Nanobody design rounds against a hemerythrin-like domain protein

The target is the hemerythrin-like domain-containing protein from unclassified Amycolatopsis.

Target sequence: MTRDTQKLVDVLETVQWRTGVLALQLRDGTATTGEQRDVADAIDELLDLLRSHAADDEAGFFPAVRRAAAG

Starting nanobody, the first current lead, with residues numbered sequentially along the chain: QVKLEESGGGLVQAGRSLRLSCAASEHPGLFSLMGWFRQAPGKERESVAVIKALGLSTSYADSVKGRFTISRDNAKKTLYLQMNSLKPEDTAVYYCAAKKDSDSDEWSWGQGTQVTVSS

The two are predicted to dock like this:
Amino acid sequence: MTRDTQKLVDVLETVQWRTGVLALQLRDGTATTGEQRDVADAIDELLDLLRSHAADDEAGFFPAVRRAAAG
Amino acid sequence: QVKLEESGGGLVQAGRSLRLSCAASEHPGLFSLMGWFRQAPGKERESVAVIKALGLSTSYADSVKGRFTISRDNAKKTLYLQMNSLKPEDTAVYYCAAKKDSDSDEWSWGQGTQVTVSS
Repeated sequence: MTRDTQKLVDVLETVQWRTGVLALQLRDGTATTGEQRDVADAIDELLDLLRSHAADDEAGFFPAVRRAAAG
Repeated sequence: QVKLEESGGGLVQAGRSLRLSCAASEHPGLFSLMGWFRQAPGKERESVAVIKALGLSTSYADSVKGRFTISRDNAKKTLYLQMNSLKPEDTAVYYCAAKKDSDSDEWSWGQGTQVTVSS
């Protein structure tokens, strides 16, 4: 796995965890509007990273991508 | 209440490097911003470096750009400051700081760690 791909995986896992926490906070009524905006900003950063990674992959900067090993 | 504990400070010669660490009591992904600040004797506390929750966006004071690198390891609940090419002007108490809510003016602070750079 390339360094760039490892970074994307780490970011995805962080966002997965943080969005899960926000959902719990919303259910409990403990989420602030600032926290909601902060998560939105993090998702924007992830979006930019994903789009860049996909573009780099399409341009052939990474080893050939295989489709997920799903059924 | 988050507790932040800095370590890694000390006395070093100019031109050398130090790495500061900050252990957080809570998962650092809860903090929208974390950062390092410093205060030299007789001066106001100043921002040195700031990093957003994902570790992708960073900001540095002009005086440290190219020499200092902020990073975070969310799995280890740790914030780092790599300080290279240290100068006597970098002598200060360095504080780790974190905000949960970017709309707040309130930072949570560590106790500080002294960095002294001799010429």

Every structure and every change in binding described here is the output of a computational model; none of it has been measured.

The first round tries Leu54Phe in CDR2. Predicted binding is weaker, so the starting design remains the current lead. The binder's Leu54 sits among Val11, Thr14, Val15 and Ala42 on the target's helices. Phe54 keeps most of that company and reaches Arg18, but loses Val11. Both side chains are nonpolar, so the likelier problem is size: the bulkier ring may suit this small-residue patch less well.

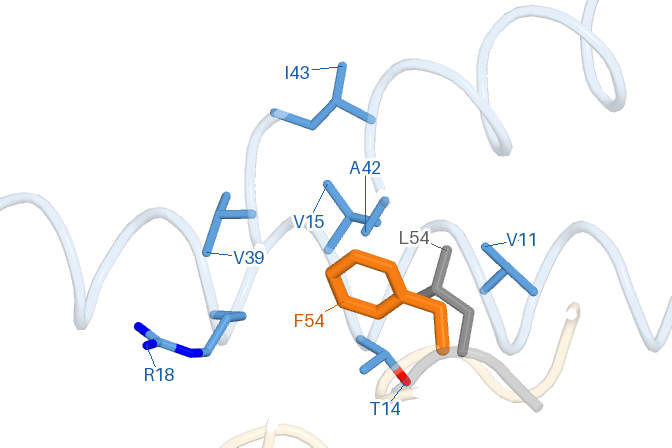
Close-up of Leu54Phe, with the old side chain in gray, the new one in orange and target residues including Val11, Thr14, Val15 and Ala42 in blue. Here and below, any dashes link polar atoms that lie close in one sampled model; the text goes by what most predictions agree on, which may be fewer bonds.

Next comes Leu56Asn, also in CDR2. The modelled interface deteriorates badly, and the swap is dropped. In the current lead, the binder's Leu56 lies against target Val11 and the side chain of Glu45. The model cannot place Asn56 reliably, so its new contacts can't be read. A plausible reason for the loss is polarity: Asn gives up the nonpolar surface that Leu offers to Val11.

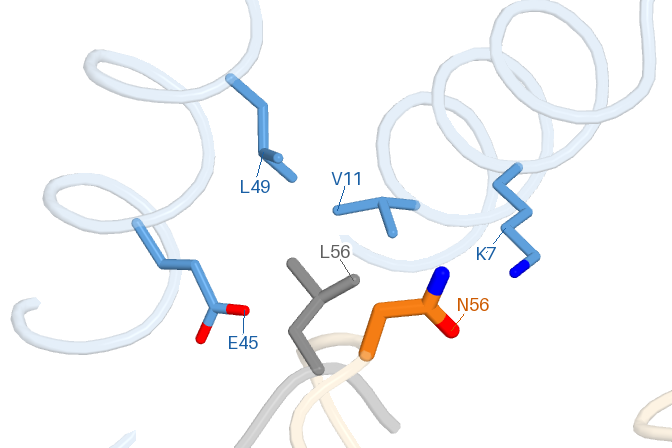
Close-up of Leu56Asn, with target residues Lys7, Val11, Glu45 and Leu49.

The following round makes Asp103Gln in CDR3. It is predicted to strengthen binding, and the Gln103 design becomes the current lead. Asp103 forms a salt bridge with target Arg37; Gln103 has no charge to do so and rests against target Gly34 instead. Elsewhere, the binder's Ala53 gains contact with target Arg18, while its Lys52 loses a salt bridge with target Glu45. Losing two salt bridges doesn't explain a gain. The longer side chain's contact with Gly34 may contribute, but that is only an inference.

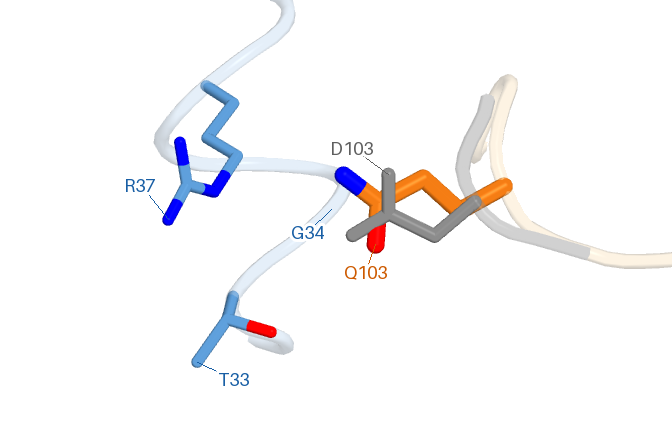
Close-up of Asp103Gln, with target residues Thr33, Gly34 and Arg37.

Two neighbors in CDR1 change together in Gly29Glu/Leu30Phe. The pair is inferior by the score, and the current lead stays. Before the swaps, both residues hydrogen-bond to target Arg18 through their backbones, and both still do afterward. Glu29 adds contact with target Thr14 and Trp17, and Phe30 lies against Trp17 and Val21. More contact does not bring a better result here. One possible cost is placing a negative charge beside the largely nonpolar Trp17, though the pair alone can't show which swap is responsible.

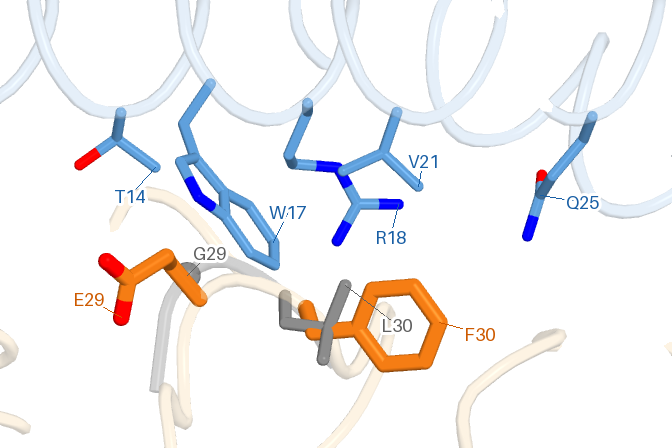
Close-up of Gly29Glu/Leu30Phe, with target residues Thr14, Trp17, Arg18, Val21 and Gln25.

Leu30Phe is then tried alone on the same lead. Predicted affinity is about unchanged, so the swap is not carried forward. Phe30 again meets target Trp17 and Val21, but this time the backbone hydrogen bond from residue 30 to target Arg18 is gone. The added aromatic contact may offset that loss. Since Phe30 by itself costs little, suspicion for the previous round's deficit falls on Glu29.

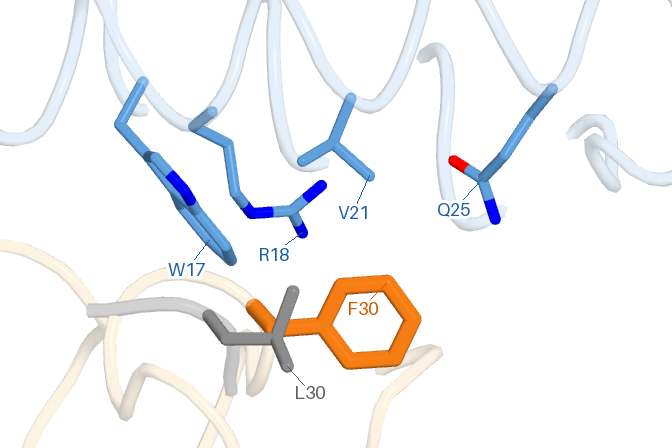
Close-up of Leu30Phe, with target residues Trp17, Arg18, Val21 and Gln25.

Ser32Ala/Gln103Glu joins a CDR1 swap to a CDR3 swap. The double is expected to enhance affinity, and it becomes the current lead. Ser32 had hydrogen bonds to target Arg18 and Asp38; Ala32 can only rest against Asp38. Glu103 keeps the contact with target Gly34 and adds a salt bridge with Arg37. Two other contacts with Arg18 disappear: the backbone hydrogen bond from the binder's Gly29 and the touch from its Ala53. The restored charge pairing is a reasonable explanation for the gain, but the two swaps came together and their shares are unknown.

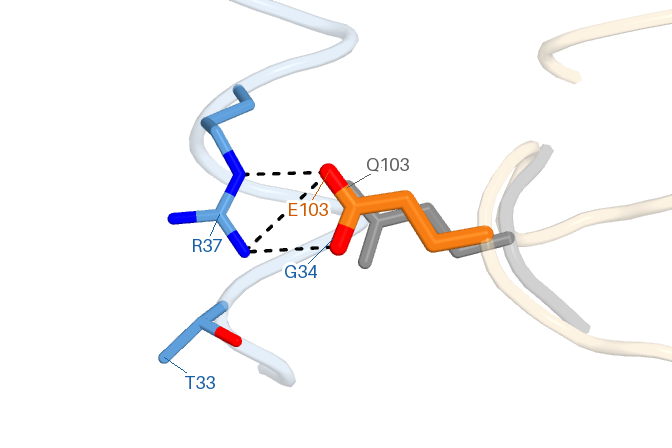
Close-up of the Gln103Glu swap, with target residues Thr33, Gly34 and Arg37.

Leu30Phe returns, now paired with Glu103Asp. By the score this double is inferior, and the current lead is kept. Phe30 still lies against target Trp17 and gains a backbone hydrogen bond to Arg18. Asp103 keeps both the salt bridge with target Arg37 and the contact with Gly34. The listed contacts therefore don't explain the drop. Phe30 was nearly neutral in an earlier lead, which points toward the shorter acid at 103, but this pair does not prove it.

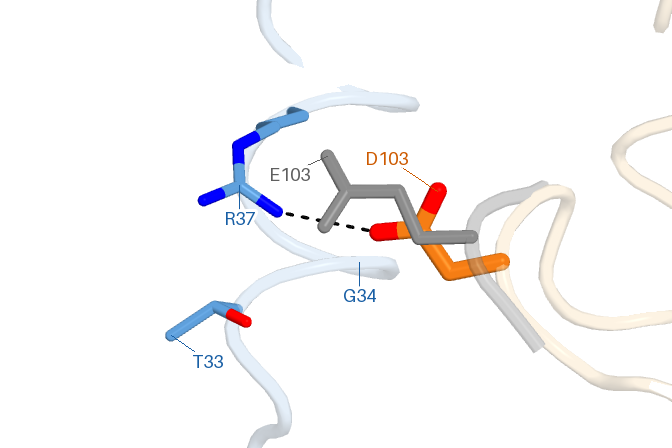
Close-up of the Glu103Asp swap, with target residues Thr33, Gly34 and Arg37.

In CDR2, the next swap is Ala53Leu. The modelled interface improves, and Leu53 is carried forward in the new current lead. The small Ala53 has only marginal contact with target Thr14, whereas Leu53 sits firmly against it. The likely benefit is simple: a larger nonpolar side chain covers more of the target's surface at this spot.

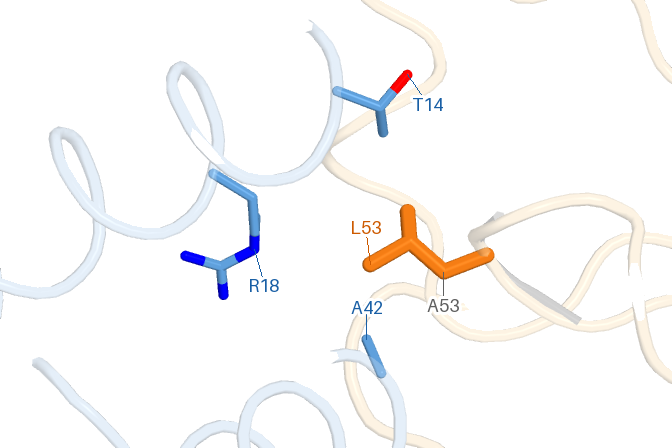
Close-up of Ala53Leu, with target residues Thr14, Arg18 and Ala42.

Gly29Ser revisits CDR1 with a small polar side chain. It makes almost no difference to predicted binding, and the lead keeps Gly29. Gly29 has only slight contact with target Thr14, Trp17 and Arg18; Ser29 settles against Trp17, and the binder's Leu53 also picks up Arg18. These modest additions bring no clear gain. Ser is small and uncharged, which may be why it is tolerated.

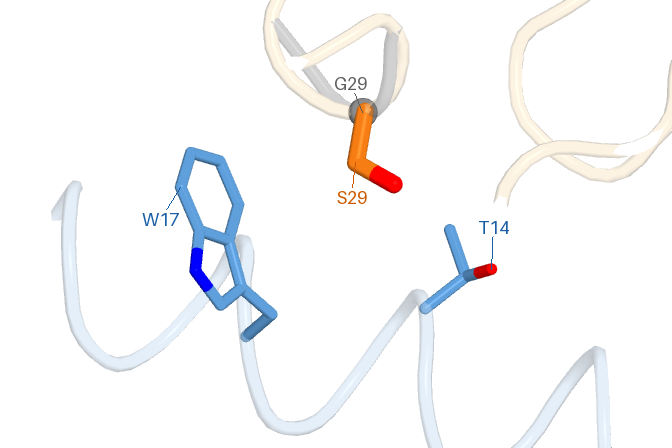
Close-up of Gly29Ser, with target residues Thr14 and Trp17.

Ser57Leu/Ser102Asp changes CDR2 and CDR3 at once. Predicted binding is much weaker, and both swaps are discarded. Ser57 had a hydrogen bond to target Glu45; Leu57 merely lies against that residue. At 102, the backbone hydrogen bond to target Asp38 survives, but the side chain's own hydrogen bond is replaced by two negative charges close together. That repulsion is a likely part of the loss, though the damage can't be divided between the swaps. A new salt bridge from the binder's Lys52 to Glu45 does not rescue the design.

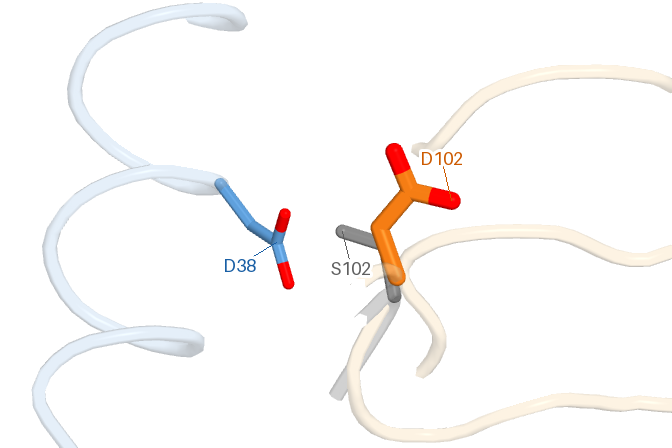
Close-up of the Ser102Asp swap, with target residue Asp38.

Leu53Phe tests an aromatic ring at the CDR2 position next to Leu54. It is predicted to weaken binding severely, so Leu53 stays in the lead. On paper the contacts grow: Phe53 touches target Thr14, Arg18 and Ala42, and the binder's Lys52 forms a salt bridge with Glu45. They do not explain the result. Phe may simply be too bulky here, but the contacts alone don't establish that.

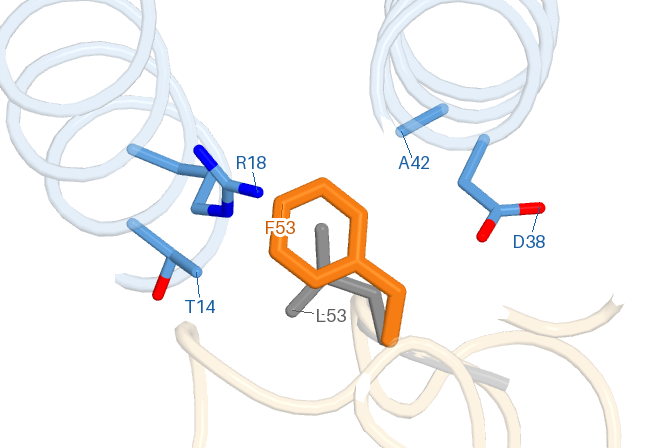
Close-up of Leu53Phe, with target residues Thr14, Arg18, Asp38 and Ala42.

Glu103Asp now appears alone. The modelled interface deteriorates, and Glu103 is retained. Asp103 still makes the salt bridge with target Arg37 but loses its contact with Gly34, while the binder's Leu53 shifts from Thr14 to Arg18. Charge is the same in both versions, so the shorter side chain is the probable handicap. This single swap supports the earlier suspicion about Asp at 103.

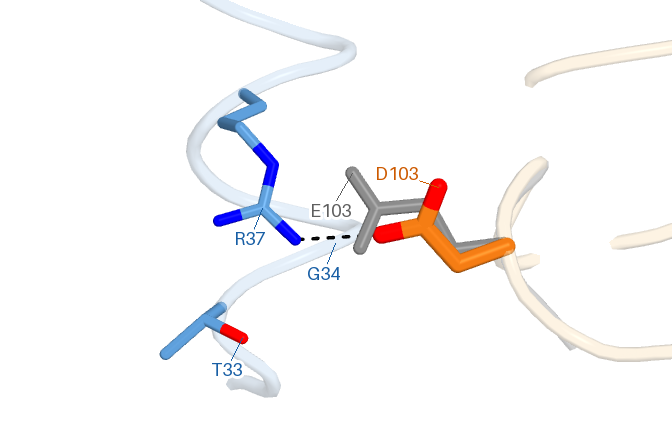
Close-up of Glu103Asp, with target residues Thr33, Gly34 and Arg37.

Ala32Gly trims CDR1 to its minimum. Predicted affinity holds about level, and the current lead is unchanged. Ala32 rests against target Asp38; Gly32 scarcely reaches it. The binder's Gly29 regains a backbone hydrogen bond to target Arg18, and Leu53 leaves Thr14 for Arg18 and Asp38. These gains and losses may roughly cancel, which suggests that the lone methyl group of Ala32 contributes little.

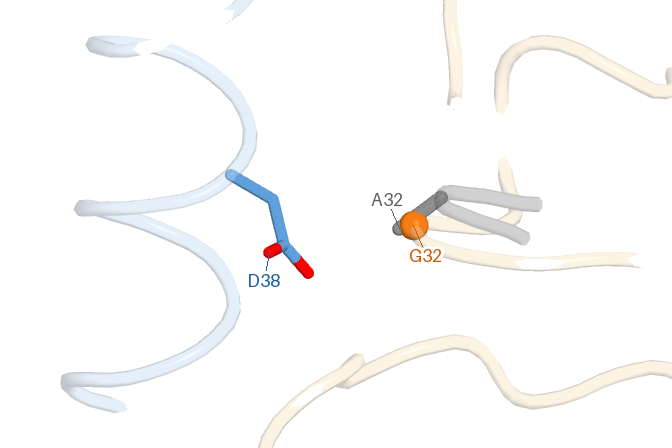
Close-up of Ala32Gly, with target residue Asp38.

His27Ile, also in CDR1, exchanges an aromatic side chain for an aliphatic one. The two designs are nearly indistinguishable by the score, so His27 remains. Either residue lies against target Trp17, and with Ile27 the binder's Leu53 also touches Arg18. Trp17 offers a broad, mostly nonpolar surface, which probably accepts both.

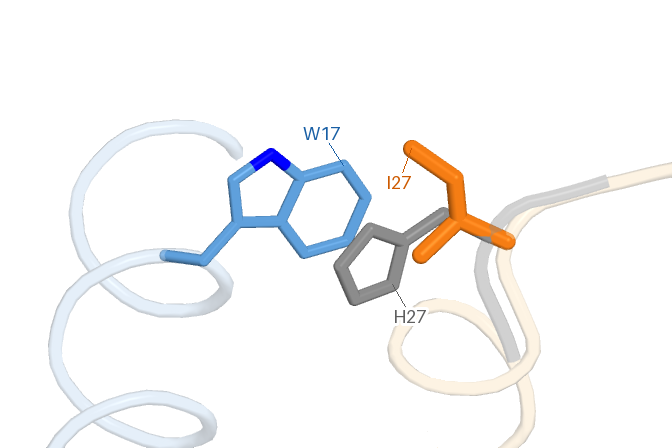
Close-up of His27Ile, with target residue Trp17.

Lys52Phe removes a positive charge from CDR2. It is expected to reduce affinity, and Lys52 stays. In the current lead Lys52 lies only loosely near target Asp41 and Glu45, yet Phe52 finds no lasting contact at all, and the binder's Leu53 moves from Thr14 to Arg18. The probable loss is electrostatic: Lys suits an acidic neighborhood even without a firm salt bridge, and Phe cannot replace that charge.

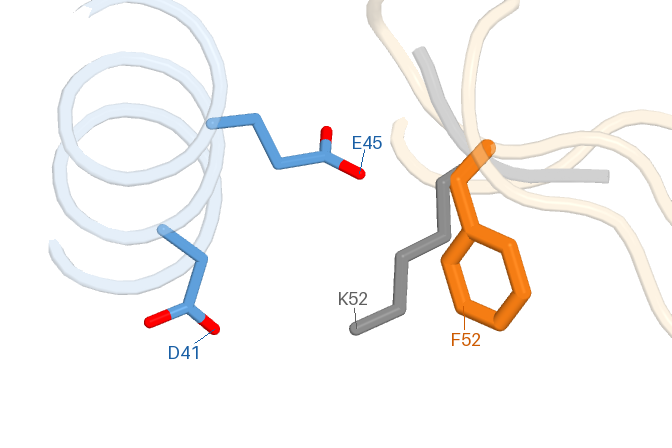
Close-up of Lys52Phe, with target residues Asp41 and Glu45.

Leu54Arg/Ser57Phe alters two CDR2 positions. Predicted binding is far weaker, and the current lead stands. Leu54 had filled the patch formed by target Val11, Thr14, Val15 and Ala42, while Ser57 had hydrogen-bonded to Glu45. The model gives neither replacement a reliable position. A charged Arg is a poor match for that mainly nonpolar patch, and Phe cannot make Ser57's side-chain hydrogen bond, but the two effects are not separated.

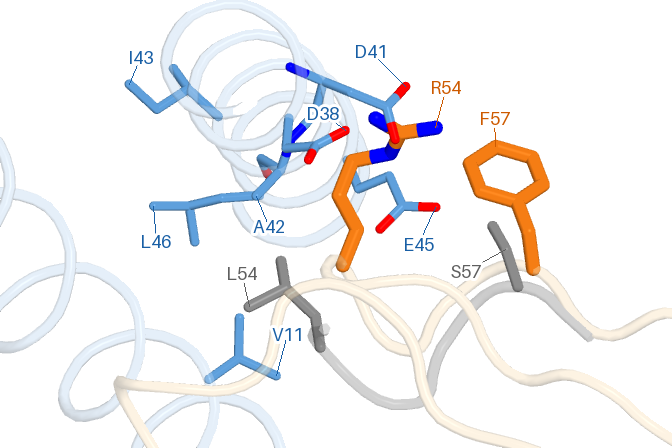
Close-up of Leu54Arg/Ser57Phe laid onto the earlier design's pose, with target residues including Val11, Asp38, Ala42 and Glu45.

That completes the rounds. The overall best design carries Ser32Ala, Ala53Leu and Asp103Glu, and its predicted binding is far stronger than that of the starting nanobody.

Final nanobody: QVKLEESGGGLVQAGRSLRLSCAASEHPGLFALMGWFRQAPGKERESVAVIKLLGLSTSYADSVKGRFTISRDNAKKTLYLQMNSLKPEDTAVYYCAAKKDSESDEWSWGQGTQVTVSS

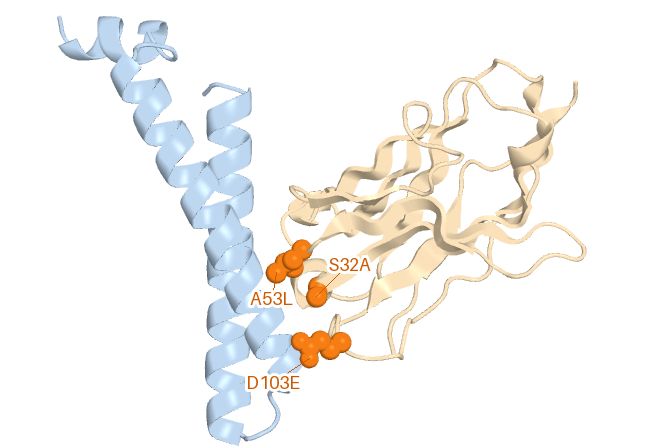
The whole final complex, with the target in pale blue, the binder in pale orange and the side chains that differ from the start as orange spheres.

What the predictions favor is a nonpolar core with matched polar contacts around it. In CDR2, Leu54 and Leu56 cover the target's Val11 region, and each replacement tried there loses. Leu is also the best residue tried at 53: it beats Ala, while Phe is much worse. Near target Asp41 and Glu45, keep Lys52's positive charge and Ser57's small, polar side chain. The case for Ser57 is less certain, because Leu and Phe were each tested there only alongside another swap.

In CDR3, position 103 wants an acid long enough to meet both Arg37 and Gly34 on the target. Glu beats Asp directly; Gln also beats Asp in an earlier lead, but Glu and Gln were never compared alone. Ser102 hydrogen-bonds to target Asp38, and adding a negative charge there looks unwise, though that swap too was tested only in a pair.

CDR1 is more forgiving. His or Ile at 27 and Leu or Phe at 30 serve about equally well against target Trp17. Gly or Ser works at 29, where Glu seems unfavorable. Ala and Gly are about equal at 32, while the value of replacing the original Ser remains unseparated from the change at 103. Across the whole site, more contacts do not guarantee stronger predicted binding; size and charge have to suit the target as well.